The surface this nanobody covers on its target, a DUF3368 domain-containing protein from Chloroflexota, is mostly helical. One side is rich in glutamates, with an arginine among them, while the other offers a methionine, phenylalanines and the backbone of a short loop.

The target sequence is: MPQVVDNTVLTNFCLVDRLDILHSLFGNVYVTHEVREEVLRGLAEGYAFMSRAEADIGVGPGSWLQLVGFDTSDEEQSFREFTMGLGFGEASCLALSRHRGWMVLTDDKSARRKLQDEELPLTGTLGILRLAVEREVLSAQEGNELLRRMAAAGYRSPYDDLRDMDQA

The starting nanobody is: QVQLVESGGGLVQAGGSLRLSCAASGITVSSNTMGWYRQAPGKERELVAGILSVTGRTYYADSVKGRFTISRDNAKNTVYLQMNSLKPEDTAVYYCAAYPYMRPSDPYWGQGTQVTVSS

Predicted complex (target, then binder):
């Protein structure tokens, strides 16, 4: 199952300089033109750490963050409909998920609610860190340290320890 | 405080043209994704045109493609919708929207401007 990532997840992993975790877990990951716009906008606003994502976005086998656009008018129509309640980056991800069945990597509350309402596949930063620990890409201690660093930069997590997610 | 003020609406004959303006304050049009939406009586609000801030990529509803053009004037902090070859089905209230970087799923809206196209 392909994954498409929005700027919320990219930002968290860029903040801690661990985009490699996404690559290790998922291989190639898709980035829409609309999400790339948000990466570029973050760079223009002074979030220099977003250069890590921009450097890895492209077309063809040399880039693991694969740039993608809409293939059909149905996808374009869904995108336009989703912009009523979501930003353009999130809306583009949902359009691809609805029509292609791709998993959306997002922490945006509105995007997550819409994906759940339509029973479309999703995960977020916490789920990604949990999966990385389960697959031994990270130790539990490493995962908790990354979560702490993301929280210090403004990511709001309901858990201080990834193992607590099973108890909630 | 963010404010979006639409102007340029009115009554026009079918086949005519109008140019809508959205003057922004408290937010910069060059730094934000901007959109024009419309809502006809008894219908849902729909995206008519959009423009991305950095790349300038544009979007149009199928019903207006080739007739409407979104643009911006960064010096005036204003977004435009040039509407040509107007049809009675273009009759609606037109709204400007701005999508802030930090909360893109919570856009700012203007109050709207009425466009009425008579046959």
């Amino acid at each position: 199952m392909p994954q498409v990532v929005d700027n919320t997840v990219l930002t968290n992993f860029c903040l801690v300089d661990r985009l490699d975790i996404l690559h290790s877990l998922f291989g190639n990951v898709y980035v829409t033109h609309e999400v790339r716009e948000e990466v570029l906008r973050g760079l223009a606003e002074g979030y220099a750490f977003m250069s890590r994502a921009e450097a890895d976005i492209g077309v063809g086998p040399g880039s693991w963050l694969q740039l993608v656009g809409f293939d059909t008018s149905d996808e374009e129509q869904s995108f336009r409909e989703f912009t009523m309640g979501l930003g353009f980056g999130e809306a583009s991800c949902l359009a691809l998920s609805r029509h292609r069945g791709w998993m959306v990597l997002t922490d945006d509350k509105s995007a997550r609610r819409k994906l759940q309402d339509e029973e479309l596949p999703l995960t977020g930063t916490l789920g990604i860190l949990r999966l990385a620990v389960e697959r031994e890409v990270l130790s539990a201690q490493e995962g908790n340290e990354l979560l702490r660093r993301m929280a210090a930069a403004g990511y709001r997590s309901p858990y201080d320890d990834l193992r607590d997610m099973d108890q909630a | 405080q963010v404010q979006l003020v639409e102007s340029g609406g009115g009554l026009v004959q079918a086949g005519g043209s109008l140019r809508l303006s959205c003057a922004a304050s408290g937010i910069t049009v060059s730094s934000n994704t901007m959109g024009w939406y419309r809502q006809a009586p008894g219908k849902e609000r729909e995206l008519v045109a959009g423009i991305l801030s950095v790349t300038g990529r544009t979007y149009y509803a199928d019903s207006v493609k080739g007739r409407f053009t979104i643009s911006r004037d960064n010096a005036k902090n204003t977004v435009y919708l040039q509407m040509n070859s107007l049809k009675p089905e273009d009759t609606a209230v037109y709204y400007c929207a701005a999508y802030p970087y930090m909360r893109p799923s919570d856009p700012y809206w203007g109050q709207g401007t009425q466009v009425t196209v008579s046959s």

All the structures and binding effects described here are computed predictions, and none has been measured. Residues are numbered sequentially along each chain, not by an antibody scheme, and CDR1, CDR2 and CDR3 are the nanobody's binding loops. Each mutant is made from and compared with the reference, the best design so far.

Does the T33V, D106G mutant still hold onto the target as well as the starting design?

Result: Yes, and it is predicted to hold even better. In CDR1, Val33 rests against target Phe88 as threonine did, but trades a hydroxyl for a methyl, which may suit the nonpolar ring. In CDR3, Asp106 had no stable partner, and Gly106 only grazes target Gly85. The gain comes although binder Pro104 loses its backbone hydrogen bond to target Gly87, and binder Ser105 lets go of target Leu86 and Asp108. Neither mutation can be credited alone, and both enter the reference.

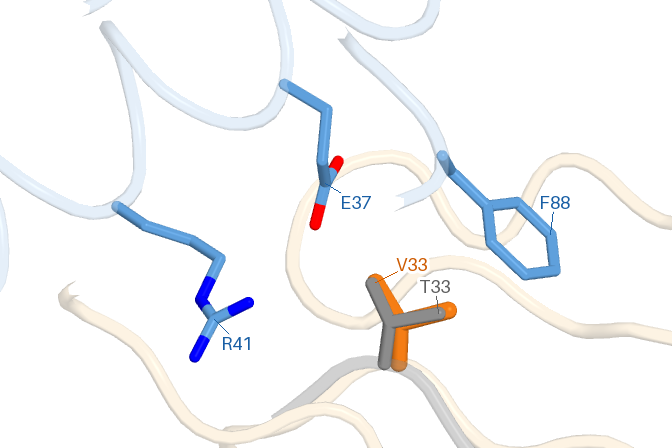
T33V is shown with the old side chain in gray, the new one in orange, and target Glu37, Arg41 and Phe88 in blue. These views use one predicted model apiece and draw its polar contacts as dashes; some don't hold up in repeat predictions, and the text doesn't count them.

Might T55G with Y101N make this nanobody a weaker binder?

Result: Yes, a far weaker one by prediction, and it cannot be placed reliably on the target. In the reference, Thr55 of CDR2 hydrogen-bonds to target Glu37, while Tyr101 of CDR3 lies against target Arg41, Gly42, Glu45 and Tyr47. Losing the threonine hydroxyl, the broad tyrosine ring or both could be responsible.

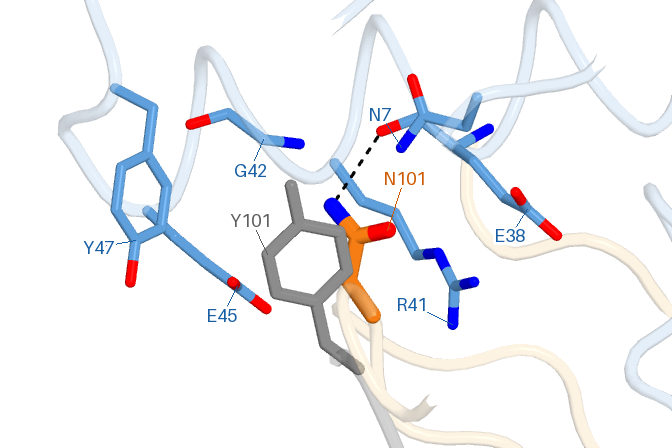
Y101N is shown with target Arg41, Gly42, Glu45 and Tyr47.

Is binding to the target diminished in the V33W, L52V mutant?

Result: Yes, predicted binding is greatly diminished. Binder Trp33 reaches target Glu38 and Arg41 as well as Phe88, and Val52 in CDR2 keeps leucine's contacts with target Glu37 and Phe88. However, binder Ser53 and Val54 lose their hydrogen bonds to Glu37, even as neighboring Thr55 settles against it. The redistributed bulk may push CDR2 out of position.

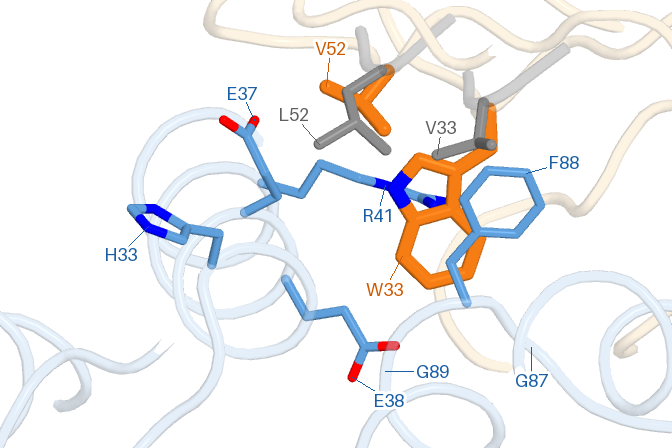
V33W and L52V appear with target Glu37, Glu38, Arg41 and Phe88.

Does the N32D, Y101D mutant hold onto the target as well as the reference?

Result: No, it is expected to hold far less well. In CDR1, Asp32 turns a hydrogen bond with target Arg41 into a salt bridge, but binder Asp101 merely brushes that arginine and gives up the tyrosine's packing. The new charge pair apparently cannot make up for the missing ring.

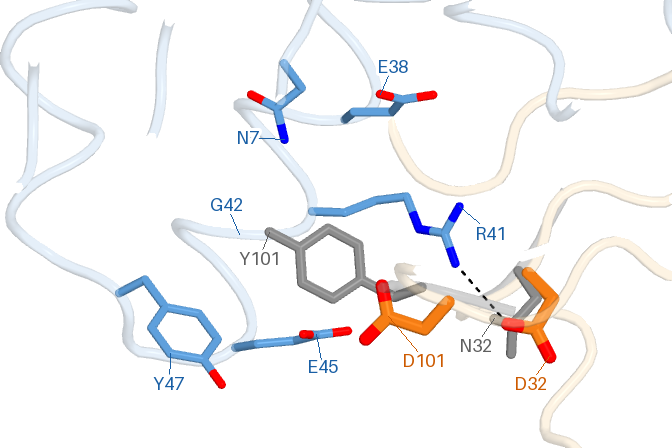
Y101D and N32D appear with target Arg41, Glu45 and Tyr47.

Would you expect L52R with R57N to make a weaker binder?

Result: It is predicted to be much weaker, with no dependable bound arrangement. In the reference's CDR2, Leu52 sits against target Glu37 and Phe88, and Arg57 against target His33. An arginine near Glu37 sounds attractive, but its long, charged side chain may fit poorly beside Phe88. Shortening residue 57 could also contribute.

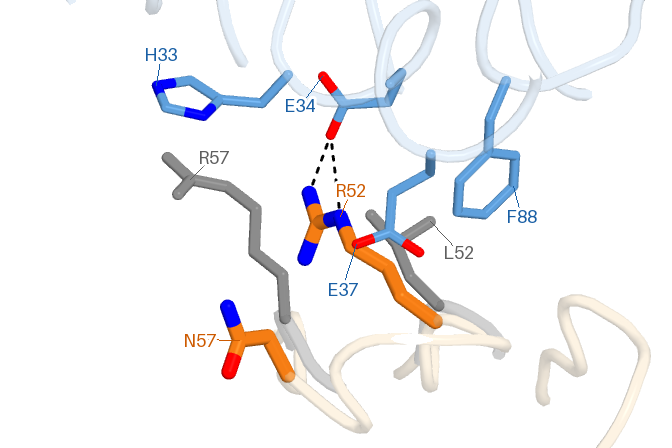
L52R and R57N are shown with target His33, Glu34, Glu37 and Phe88.

Is binding diminished when N32F is paired with Y99S?

Result: Yes, computed binding falls sharply, and the structure of the complex becomes uncertain. Binder Asn32 had hydrogen-bonded to target Arg41, which a phenylalanine side chain cannot do in the same way. Tyr99 in CDR3 had covered target Gly87 and Phe88 and hydrogen-bonded to the backbone of Thr83, a span probably too long for serine.

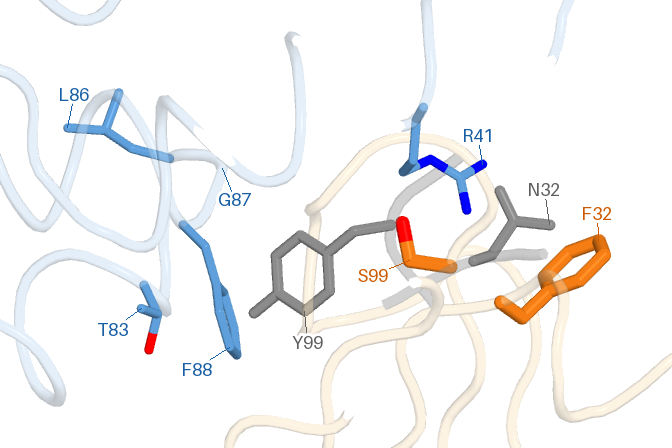
Y99S and N32F are shown with target Arg41, Thr83, Gly87 and Phe88.

With V33I and L52F, does the nanobody keep its hold on the target?

Result: No, its modelled hold is far poorer. Binder Ile33 still meets target Phe88, and binder Phe52 adds target Glu34 to leucine's contacts. Yet binder Ser53 and Val54 again lose their hydrogen bonds to target Glu37 while Thr55 leans onto it. Different changes at positions 33 and 52 thus disturb the same bonds, suggesting that shape here governs how CDR2 sits.

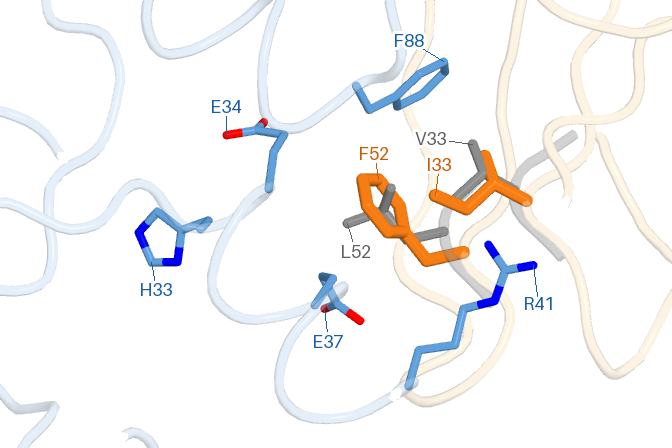
L52F and V33I appear with target Glu34, Glu37 and Phe88.

Might Y99T together with Y101R weaken the binder?

Result: Yes, it is predicted to be far weaker. Binder Arg101 keeps contact with target Arg41 and Gly42 and forms a salt bridge with Glu45, but leaves Tyr47. Binder Thr99 only skims target Arg41 and Gly87, losing Thr83 and Phe88, and binder Asn32 no longer bonds to Arg41. Once more, a salt bridge seems a poor exchange for aromatic packing.

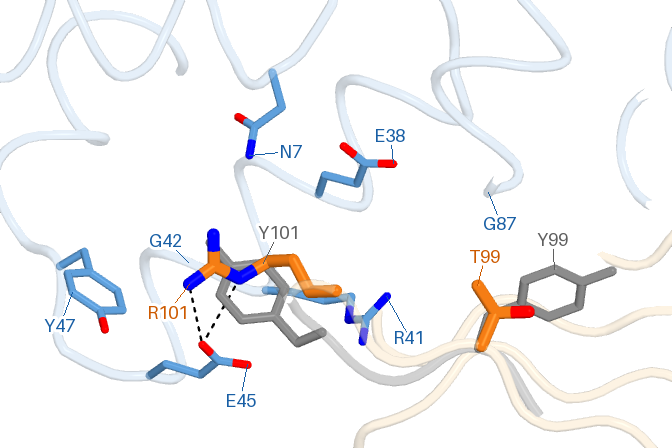
Y101R and Y99T appear with target Arg41, Glu45, Tyr47 and Gly87.

Is binding to the target diminished in the T55H, P100D mutant?

Result: Yes, severely so in the prediction, which yields no trustworthy placement. Histidine may be too bulky to copy the hydrogen bonding of binder Thr55 to target Glu37. Pro100 in CDR3 had only slight contact with target Arg41, but its rigidity may help position the tyrosines on either side.

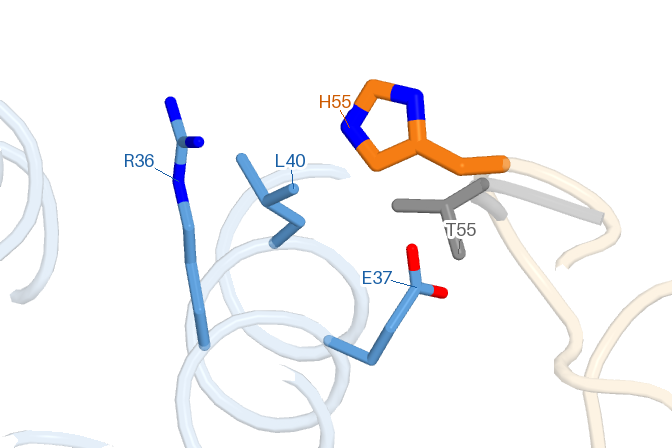
T55H is shown with target Arg36, Glu37 and Leu40.

Does the V54I, G106N mutant still hold on as well as before?

Result: Yes, it is predicted to hold about as well. Like valine, binder Ile54 lies against target Glu37, Leu40 and Arg41, and the backbone hydrogen bond to Glu37 survives. Binder Asn106 grazes target Gly85 as glycine did. The pair is tolerated but is not carried forward.

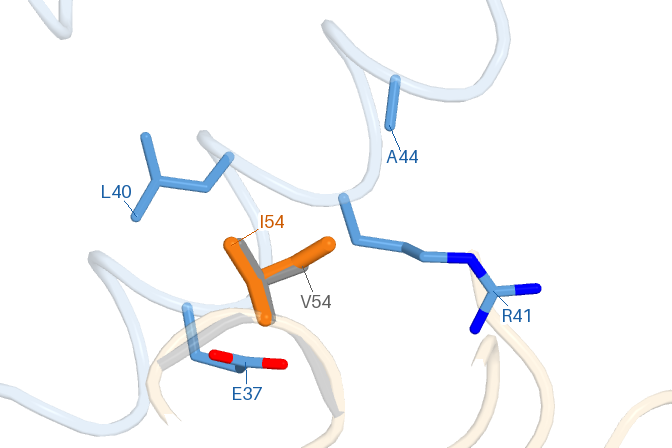
V54I is shown with target Glu37, Leu40, Arg41 and Ala44.

Would L52M with G106D make this a weaker binder?

Result: Yes, it is computed to be weaker. Binder Met52 keeps target Glu37 and Phe88 and adds Glu34, while the restored Asp106 loses the faint contact with target Gly85. These small differences do not clearly explain the decline.

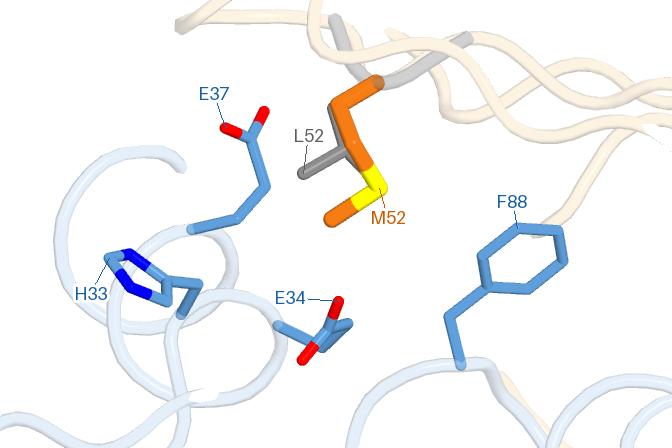
L52M appears with target His33, Glu34, Glu37 and Phe88.

Is binding diminished when T55H is combined with R103Y?

Result: Yes, expected binding drops steeply, and no reliable complex emerges. Arg103 in CDR3 had only a glancing contact with target Asp108, whereas binder Thr55 had hydrogen-bonded to target Glu37. Every mutant replacing Thr55 fares badly, which casts suspicion on that change, though it is never tested alone.

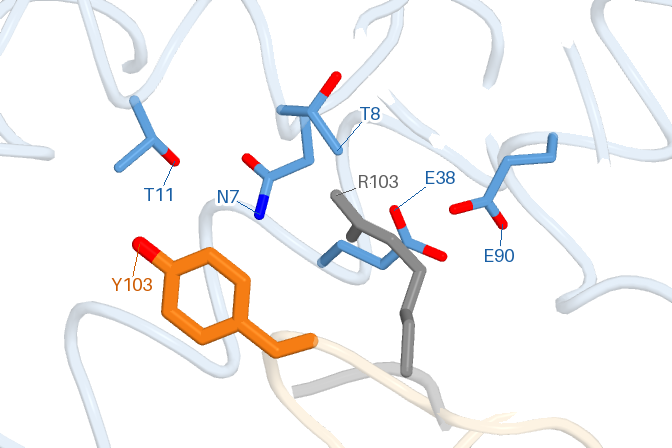
R103Y, laid onto the earlier design's pose, is shown with target Asn7, Thr8, Thr11, Glu38 and Glu90.

Does the Y101D, G106T mutant hold the target as well as the reference does?

Result: No, its predicted hold is much weaker. Binder Asp101 keeps only a trace of contact with target Arg41, and binder Thr106 finds no lasting partner. Aspartate lacks the ring's broad face and brings negative charge toward target Glu38 and Glu45, making it the likelier cause.

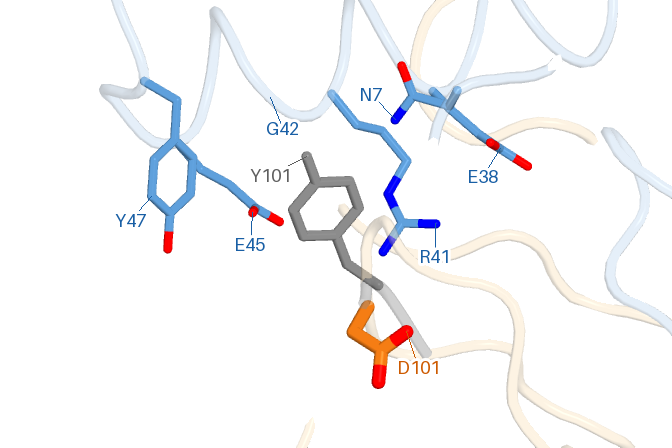
Y101D appears with target Glu38, Arg41, Glu45 and Tyr47.

Might N32D with Y101Q leave the nanobody a weaker binder?

Result: Yes, far weaker as modelled. Binder Gln101 touches target Glu38 and Arg41 but not Gly42, Glu45 or Tyr47, and binder Asp32 has no stable partner. The nanobody shifts, and its Leu52 comes off target Phe88. Since glutamine is neutral, the trouble with replacing Tyr101 probably goes beyond charge.

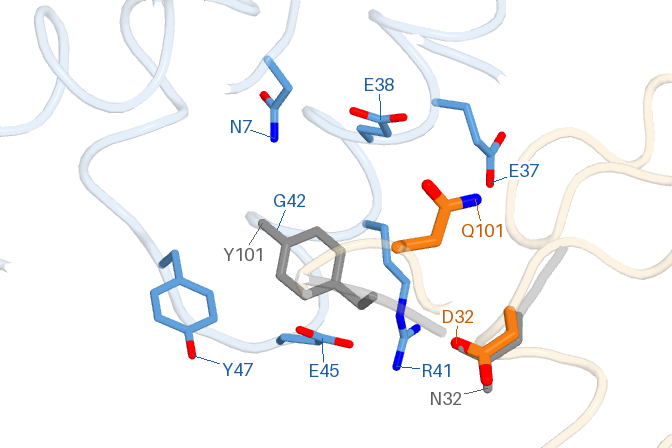
Y101Q and N32D appear with target Glu38, Arg41, Glu45 and Tyr47.

Is binding to the target diminished in the S31G, R103G mutant?

Result: No, it is predicted to be enhanced. Residue 31 in CDR1 hydrogen-bonds to target Arg41 through its backbone, so glycine keeps the bond. Binder Gly103 gives up arginine's marginal contact with target Asp108, while binder Ser105 regains target Leu86 and forms a backbone hydrogen bond with Gly87. Glycine may let CDR3 settle against this loop, although the effects of the mutations cannot be separated. Both enter the reference.

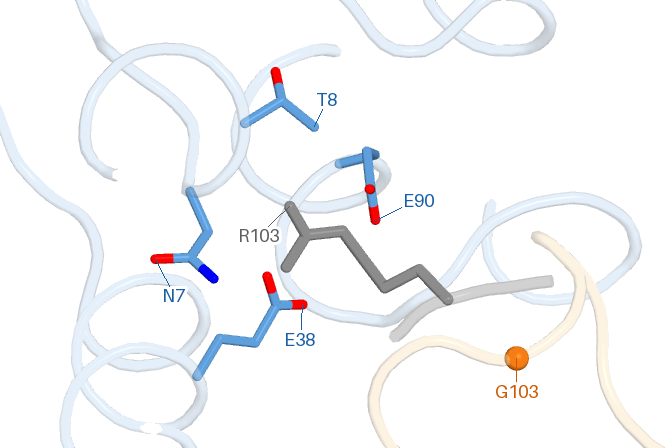
R103G is shown with target Asn7, Thr8, Glu38 and Glu90.

The best design overall carries S31G, T33V, R103G and D106G, and is predicted to bind better than the start, with a confidently modelled interface.

Its sequence is: QVQLVESGGGLVQAGGSLRLSCAASGITVSGNVMGWYRQAPGKERELVAGILSVTGRTYYADSVKGRFTISRDNAKNTVYLQMNSLKPEDTAVYYCAAYPYMGPSGPYWGQGTQVTVSS

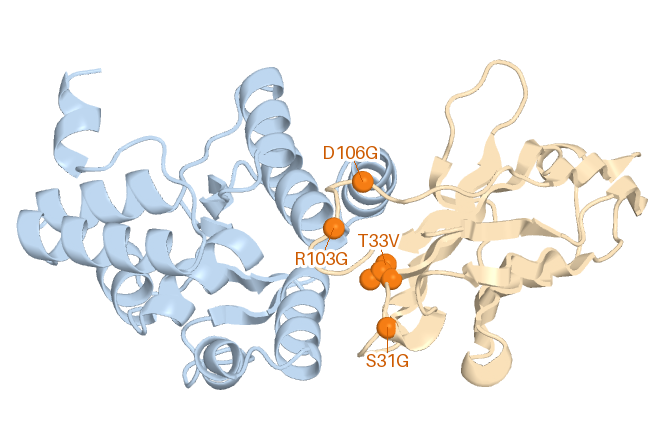
The whole final complex shows the target in pale blue and the binder in pale orange, with side chains that differ from the start as orange spheres.

Against this target, the predictions favor tyrosines at binder positions 99 and 101, the first over target Gly87 and Phe88 and the second across Arg41, Gly42, Glu45 and Tyr47. They favor a CDR2 that hydrogen-bonds to target Glu37 through Ser53, Thr55 and the backbone of residue 54, where valine or isoleucine fits. Target Phe88 appears best served by binder Val33 and Leu52, both nonpolar and modest in size, and target Arg41 by binder Asn32 and the backbone of residue 31. Framework Tyr37, Arg45 and Trp109 cover target Met84, though no mutant tests them.

The predicted gains come from designs that keep this core and put glycine where a side chain contributes little. Because the mutations come in pairs, advice on any single position is an inference. With that caution, the predictions argue against trading the tyrosines for small or charged residues, replacing Thr55 or Leu52, and adding contacts at the expense of the hydrogen bonds to target Glu37.